User: What is the target?

Advisor: A DUF3846 domain-containing protein from Lentisphaerota, possibly just one domain of it.

User: Here is its sequence: MRGIKINPADRTITEVDVPNPNKSLQGLYDLIGCDLVQLVELDRGIILCCDEEGKLKPVTGAFTFFGNEELVIAGNAVILGGDASRFGKLHENIASFDMIVQWVAPEDVPEPKITLIPLAEERI

The starting antibody Fv is: VH: EVKLEESGGGLVQPGGSMKLSCATSGFTFEFLYIDWVRQSPEKGLEWVAEIESIFSGSATYYAESVKGRFTISRDDSKRRVYLQMNTLRAEDTGIYYCTGRIIFNYDVDYWGQGTLVTVSA VL: DVVMTQTPLSLPVSLGNQASISCRSSQSLVGLDGNNYLHWYLQKPGQSPKLLIYKASKRASGVPDRFSGSGSGTDFTLKISRVEAEDLGVYFCSQNFHFPNTFGSGTKLEIK

Predicted structure:
């Protein structure tokens, strides 16, 4: 299945073939370099697949779209088409993604937000 | 800020044709999604048609009620989107809004002032 | 098509009081990313609709904090904590998760 891989460590954007992503996430795990994938719908028909734990690991590179500081992706990502229920082919051109991706230095990546609700606070 | 201005509405007889125009400004046209949404007292707000951004390949989509009768198109050099409406029916009467949004950005959309289309014998 | 059901259809309220508007969808609006693709619009008299709340709970630019959205899946609520005269008009919910985009029938907010 045609997709686009973003590699922020190398600052490259390339076309990739993702093996059967609707049947197995293994192709995405291999291309991203993770064992837990997060899905982000960037727009209708455009799904970003990234490492859900990318900010919890040593960050070698990161990126965002349109300079959006609320969505900074650490590590490799793969963009596929489809919708929230089923992956499909990505039709967009690589050159189009070059215009909107901004690289983020590892030191500028926001810390991951982990929120715990302690049961003791609810009783106080 | 994206600005949208509709024009071309008016009175037309059933079975007639009309072409609406949407002038866009204030952002890079290549990244704009443009939709037509109409409003009538009987049906309220009703999505009509969309043309995707040039970035996304300019695919077009239509509501079932207008498919085969309406055609959405764009002129990139003029930064305009058009809605060609053929075989007009009384139920097509309403205020037609041109709406716009930027790709990857669901948190802002922009609406024009609307143009009135009246389909009456 | 996803049916968007708003209640009430008319909501008389005294200035300074809270208003609450419900929207229900015939299908879930939750994407794989966990977002709810439910949006609220306000159409003031003689004006076009303007985005008020997007993705169920996020205020659009320039929208006062007295407006808040909540809910998930199929059940959503818009609240106005202290109604002001400029808040009068018709409120619409909409969804853009399932093709085609659909709108609620509207709730007219008016002074008691």
């Amino acid at each position: 299945m045609r997709g686009i891989k973003i590699n922020p460590a190398d600052r490259t954007i390339t076309e990739v073939d993702v093996p059967n992503p609707n049947k197995s996430l293994q192709g995405l795990y291999d291309l991203i370099g993770c064992d837990l994938v997060q899905l982000v719908e960037l727009d209708r028909g455009i799904i970003l697949c990234c490492d859900e734990e990318g900010k919890l690991k040593p960050v070698t590179g990161a990126f965002t779209f349109f300079g959006n500081e609320e969505l900074v992706i650490a590590g490799n990502a793969v963009i596929l088409g489809g919708d929230a229920s089923r992956f499909g082919k990505l039709h967009e051109n690589i050159a189009s993604f070059d215009m909107i991706v901004q690289w983020v230095a590892p030191e500028d990546v926001p810390e991951p937000k982990i929120t715990l609700i302690p049961l003791a606070e609810e009783r106080i | 800020e994206v600005k949208l201005e509709e024009s071309g509405g008016g009175l037309v007889q059933p079975g007639g044709s009309m072409k609406l125009s949407c002038a866009t400004s204030g952002f890079t046209f290549e990244f704009l999604y443009i939709d037509w949404v109409r409003q009538s007292p009987e049906k309220g707000l009703e999505w009509v048609a969309e043309i995707e951004s040039i970035f996304s390949g300019s695919a077009t989509y239509y509501a079932e009620s207008v498919k085969g009768r309406f055609t959405i198109s764009r002129d990139d050099s003029k930064r305009r989107v058009y809605l060609q409406m053929n075989t007009l029916r009384a139920e097509d009467t309403g205020i037609y809004y041109c709406t716009g949004r930027i790709i990857f950005n669901y948190d802002v959309d922009y609406w024009g002032q609307g143009t009135l289309v009246t389909v009456s014998a | 098509d996803v049916v968007m059901t708003q209640t009430p259809l008319s909501l008389p309220v005294s200035l300074g009081n809270q208003a609450s508007i419900s929207c229900r969808s015939s299908q879930s609006l939750v994407g794989l990313d966990g977002n709810n693709y439910l949006h609220w619009y306000l159409q003031k008299p003689g004006q076009s609709p303007k985005l008020l709340i997007y993705k169920a709970s996020k205020r659009a630019s320039g929208v006062p904090d007295r407006f808040s959205g909540s809910g998930s899946g199929t059940d959503f609520t818009l609240k106005i904590s202290r109604v002001e005269a400029e808040d009068l008009g018709v409120y619409f919910c909409s969804q853009n998760f399932h093709f085609p985009n659909t709108f609620g029938s509207g709730t007219k907010l008016e002074i008691k």

Where is the site?

Advisor: It spans a strand carrying Glu41 and Asp43, the adjoining Arg44, a greasy patch around Phe66 and Ile100, and loops at Ala84 and Glu92. Target residues go unprefixed; H: and L: mark the antibody's heavy and light chains, each numbered sequentially. All structures and outcomes here are computed, with no binding measured.

User: Do glutamine in place of H:Asn105 and leucine in place of L:Phe99 increase binding, decrease it or leave it unchanged?

Advisor: Predicted binding increases, making this the parent, the best design so far. H:Gln105 only grazes Asp43, as asparagine did, and L:Leu99 newly brushes Arg44. Such faint contacts hardly explain the gain.

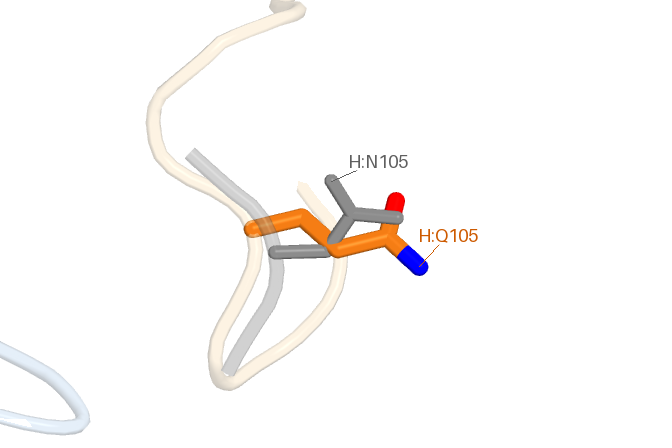
Glutamine in place of H:Asn105, with no target residue near enough to draw; close-ups show old side chains gray, new ones orange and target residues blue. Here and below, any dashes link polar atoms that lie close in one sampled model; the text follows the consensus of the predictions, so the two can differ.

User: Does glutamine in place of L:Leu32 undermine the parent?

Advisor: Yes, in the prediction. This CDR-L1 leucine rests against Ile47 and Ala84 through Phe87. The variant cannot be placed reliably, but a polar amide probably suits that surface less well.

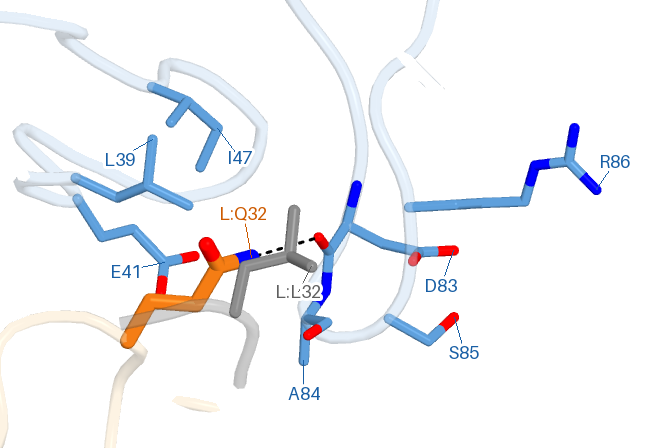
Glutamine in place of L:Leu32, near Ile47, Ala84 and Arg86.

User: With arginine in place of L:Asn96, would binding strengthen?

Advisor: Yes, predicted binding gets much stronger, and this becomes the parent. The CDR-L3 asparagine hardly reaches Arg44. Arginine makes a backbone hydrogen bond with it and a salt bridge with Asp43, so added reach and positive charge likely explain the gain.

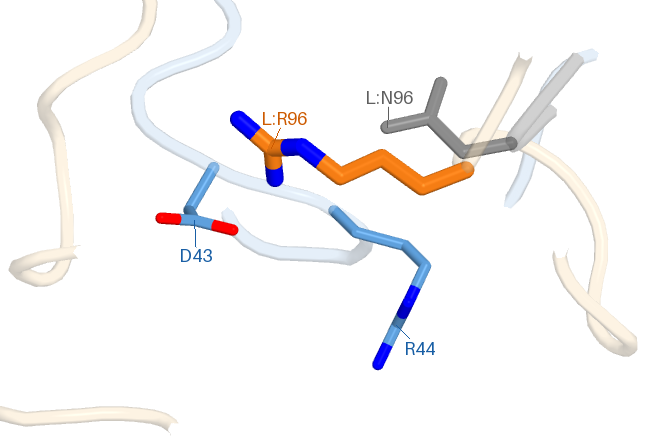
Arginine in place of L:Asn96, beside Asp43 and Arg44.

User: Do glutamate in place of H:Phe31 and tyrosine in place of H:Phe55 make a better or worse binder?

Advisor: A far worse one, by prediction, with no dependable pose. H:Phe31 covers Phe66, Met99 and Ile100, while H:Phe55 lies against Glu92, Ser96, Phe97 and Ile100. Burying charge or a hydroxyl there may be costly.

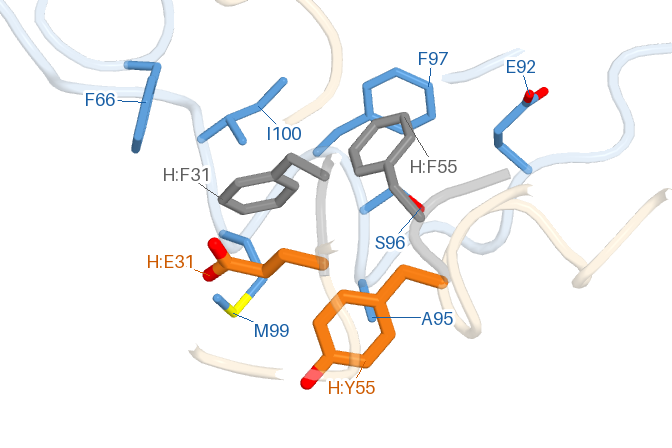
Glutamate in place of H:Phe31 and tyrosine in place of H:Phe55, near Phe66, Phe97 and Ile100.

User: How would you classify asparagine in place of H:Tyr106 with threonine in place of L:Gly31?

Advisor: Predicted binding decreases. The CDR-H3 tyrosine leans on Asp43 and hydrogen-bonds to Arg44's backbone; the shorter asparagine does neither. L:Thr31 adds a hydrogen bond to Glu41, apparently without compensating.

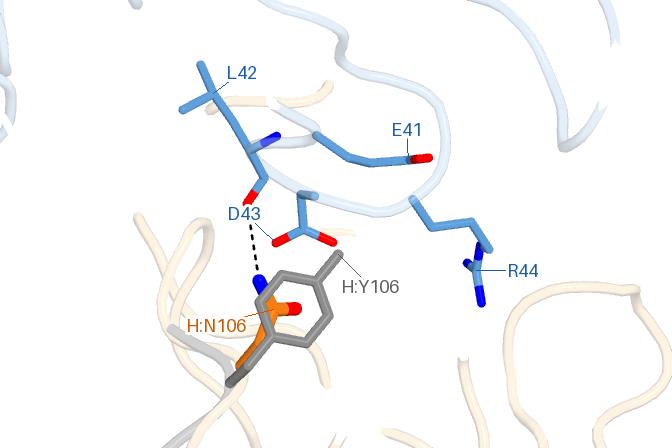
Asparagine in place of H:Tyr106, near Glu41, Asp43 and Arg44.

User: Do alanine in place of H:Ile102 and tryptophan in place of H:Ile103 set the parent back?

Advisor: Yes, severely in the model. Either residue at H:102 just skims Asp43. Tryptophan trades isoleucine's Phe66 contact for Ile46, Ser96, Phe97 and Ile100, while H:Phe55 loses Glu92 and Phe97. The bulky ring may crowd its neighbor.

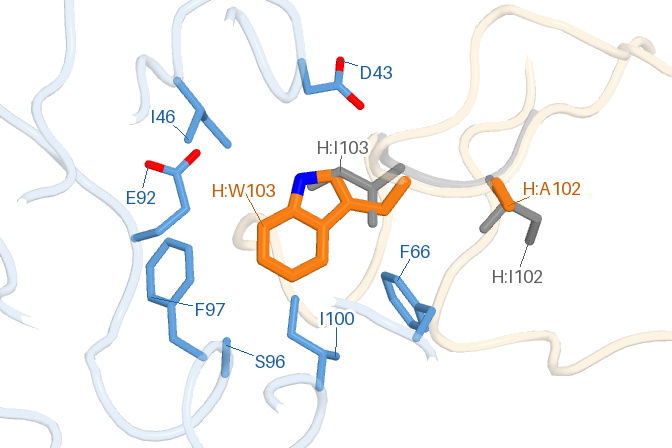
Alanine in place of H:Ile102 and tryptophan in place of H:Ile103, near Asp43, Phe66 and Phe97.

User: Would aspartate in place of H:Phe31 and asparagine in place of H:Phe55 tighten binding?

Advisor: No, it is expected to weaken sharply, and the pose is uncertain. Small polar side chains presumably cannot replace the rings covering the hydrophobic surface around Ile100.

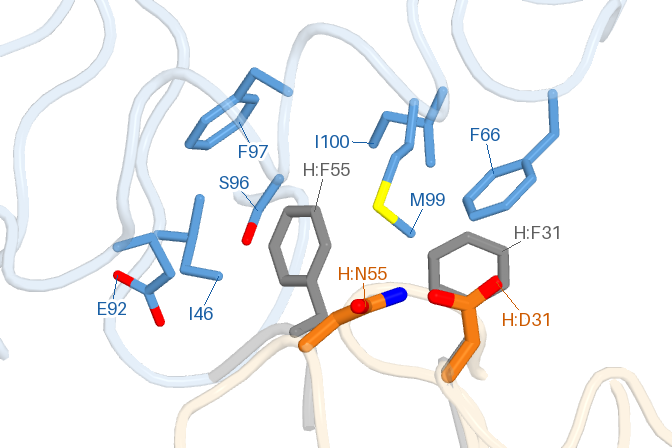
Aspartate in place of H:Phe31 and asparagine in place of H:Phe55, overlaid on the parent's pose near Phe66, Phe97 and Ile100.

User: Is the binder better or worse with proline in place of H:Glu50 and tyrosine in place of L:Phe97?

Advisor: Worse, as modelled. Tyrosine keeps phenylalanine's Ala84 contact and adds hydrogen bonds with Glu41 and Arg44. Proline, though, removes the salt bridge to Arg44, which may outweigh them.

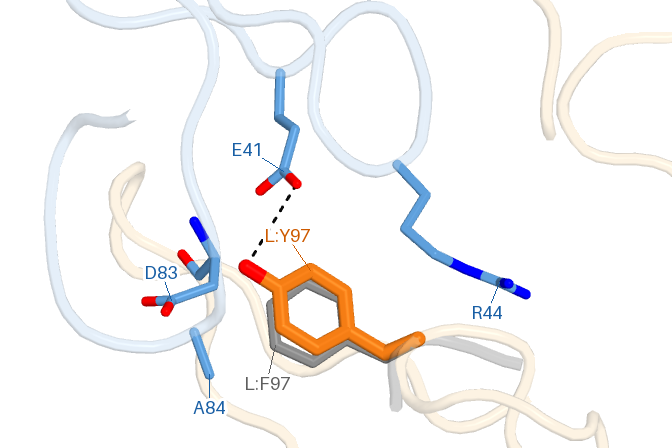
Tyrosine in place of L:Phe97, near Glu41, Arg44 and Ala84.

User: Which way does binding move with leucine in place of H:Tyr106 and glutamate in place of L:Tyr37?

Advisor: Down, in the prediction. Leucine has no hydroxyl for Arg44's backbone and only grazes the strand. L:Tyr37 rests on Glu41, where glutamate instead brings like charges together. Either could hurt.

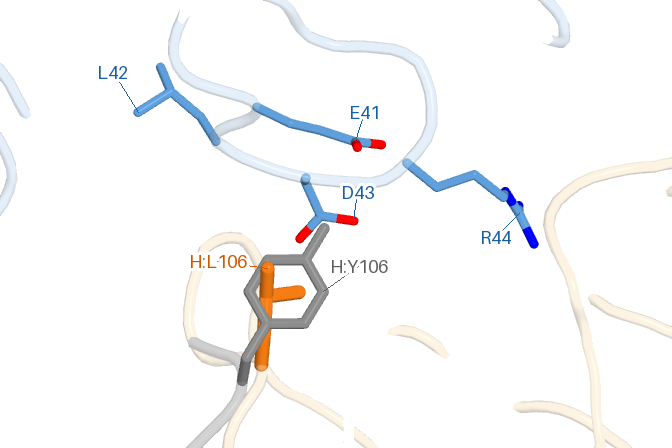
Leucine in place of H:Tyr106, near Glu41, Asp43 and Arg44.

User: Do tyrosine in place of H:Phe55 and lysine in place of L:Arg96 undercut the parent?

Advisor: Yes, the predicted loss is large. Tyrosine shifts toward Asn93 and Ala95, leaving Phe97 and Ile100. Lysine keeps the backbone bond with Arg44 but loses the Asp43 salt bridge, suggesting that charge needs the right geometry.

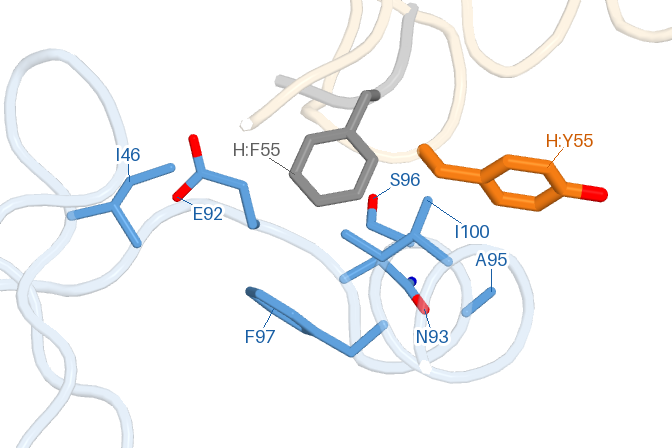
Tyrosine in place of H:Phe55, near Asn93, Ser96 and Phe97.

User: With aspartate in place of H:Ser56 and threonine in place of L:Asp33, would the binder hold more tightly?

Advisor: No, modelled binding is much weaker. Serine's hydrogen bond to Glu92 gives way to likely repulsion. Threonine removes a like charge near Glu41, but also aspartate's hydrogen bond to that residue's backbone.

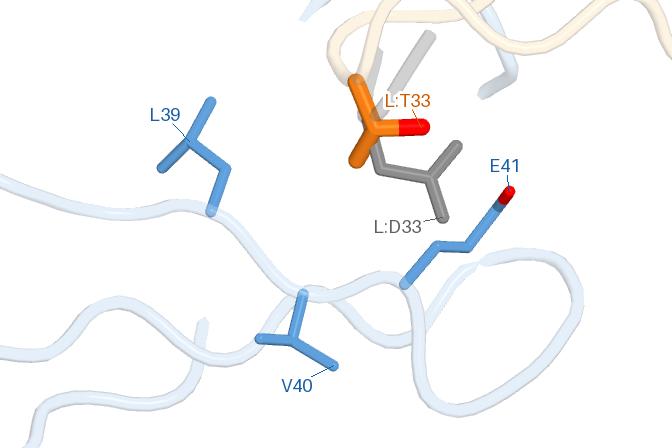
Threonine in place of L:Asp33, beside Leu39, Val40 and Glu41.

User: Do proline in place of L:Leu38 and histidine in place of L:Phe97 make it better or worse?

Advisor: Better, by prediction, so this becomes the parent. Histidine keeps the Ala84 contact and hydrogen-bonds to Glu41, as H:Tyr106 now does too. Neither residue at L:38 steadily touches the target, though proline could contribute indirectly.

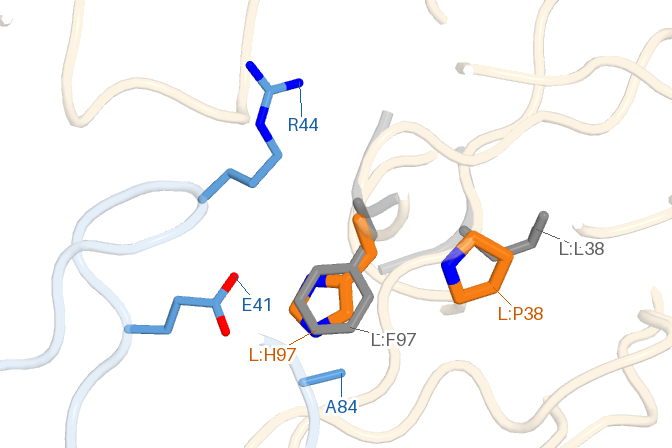
Proline in place of L:Leu38 and histidine in place of L:Phe97, with Glu41, Arg44 and Ala84.

User: How would you classify proline in place of H:Ile103 with leucine in place of L:His97?

Advisor: Computed binding decreases. Proline retains Asp43 but loses Phe66, and leucine retains Ala84 but cannot hydrogen-bond to Glu41. H:Phe55 also slips off the target's Phe97, so the cause may be shared.

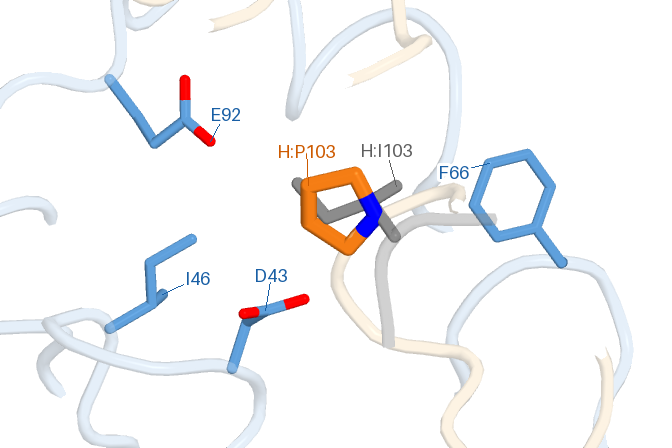
Proline in place of H:Ile103, near Asp43 and Phe66.

User: Do lysine in place of H:Phe55 and isoleucine in place of H:Tyr106 undermine the parent?

Advisor: Yes, heavily in the prediction. Lysine makes backbone hydrogen bonds with Asn93 and Ser96 but abandons Phe97 and Ile100. Isoleucine loses tyrosine's hold on Glu41, Asp43 and Arg44. Both losses plausibly matter.

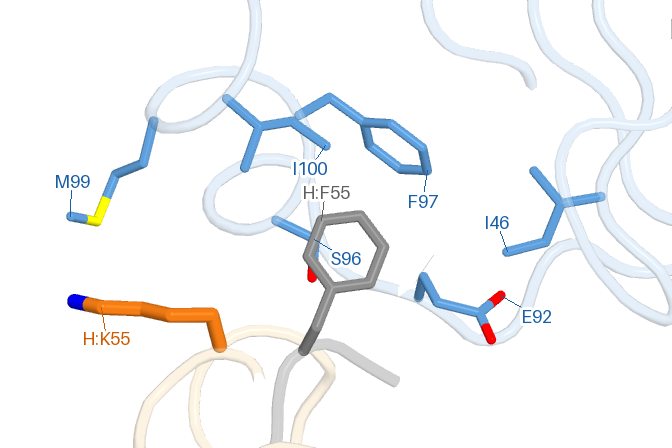
Lysine in place of H:Phe55, near Ser96, Phe97 and Ile100.

User: Which design is best overall?

Advisor: The one carrying H:Gln105, L:Pro38, L:Arg96, L:His97 and L:Leu99. Its predicted binding is far better than the start's, with a confidently modelled interface.

Its sequence is: VH: EVKLEESGGGLVQPGGSMKLSCATSGFTFEFLYIDWVRQSPEKGLEWVAEIESIFSGSATYYAESVKGRFTISRDDSKRRVYLQMNTLRAEDTGIYYCTGRIIFQYDVDYWGQGTLVTVSA VL: DVVMTQTPLSLPVSLGNQASISCRSSQSLVGLDGNNYPHWYLQKPGQSPKLLIYKASKRASGVPDRFSGSGSGTDFTLKISRVEAEDLGVYFCSQRHHLPNTFGSGTKLEIK

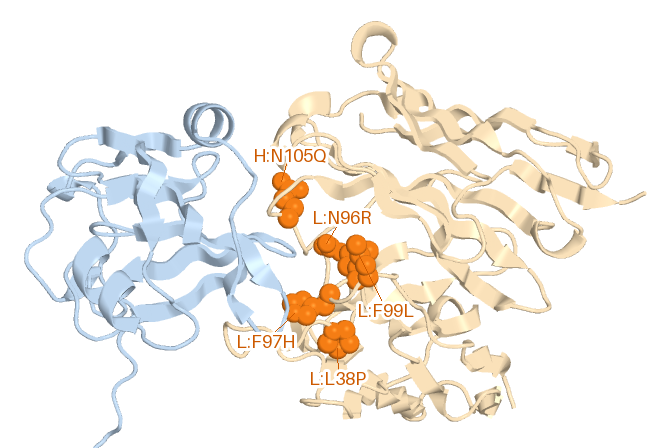
The whole final complex, with the target pale blue, the binder pale orange and side chains that differ from the start as orange spheres.

User: What does this target want from a binder?

Advisor: The predictions favor pairing its charges: arginine at L:96 and H:101 for Asp43, and glutamate at H:50 for Arg44. They favor hydrogen bonding from H:Tyr106 and L:His97 to Glu41, L:Asp33 to its backbone, and H:Ser56 to Glu92. Around Phe66 and Ile100 they favor phenylalanines at H:31, H:55 and the untested H:104, plus isoleucine at H:103. Leucine at L:32 suits the surface by Ile47.

They disfavor polar replacements on those greasy surfaces, extra bulk at H:103, losing the H:106 tyrosine, and new acids beside Glu41 or Glu92. Only the L:32 and L:Arg96 swaps are tried alone, so the other preferences are less certain.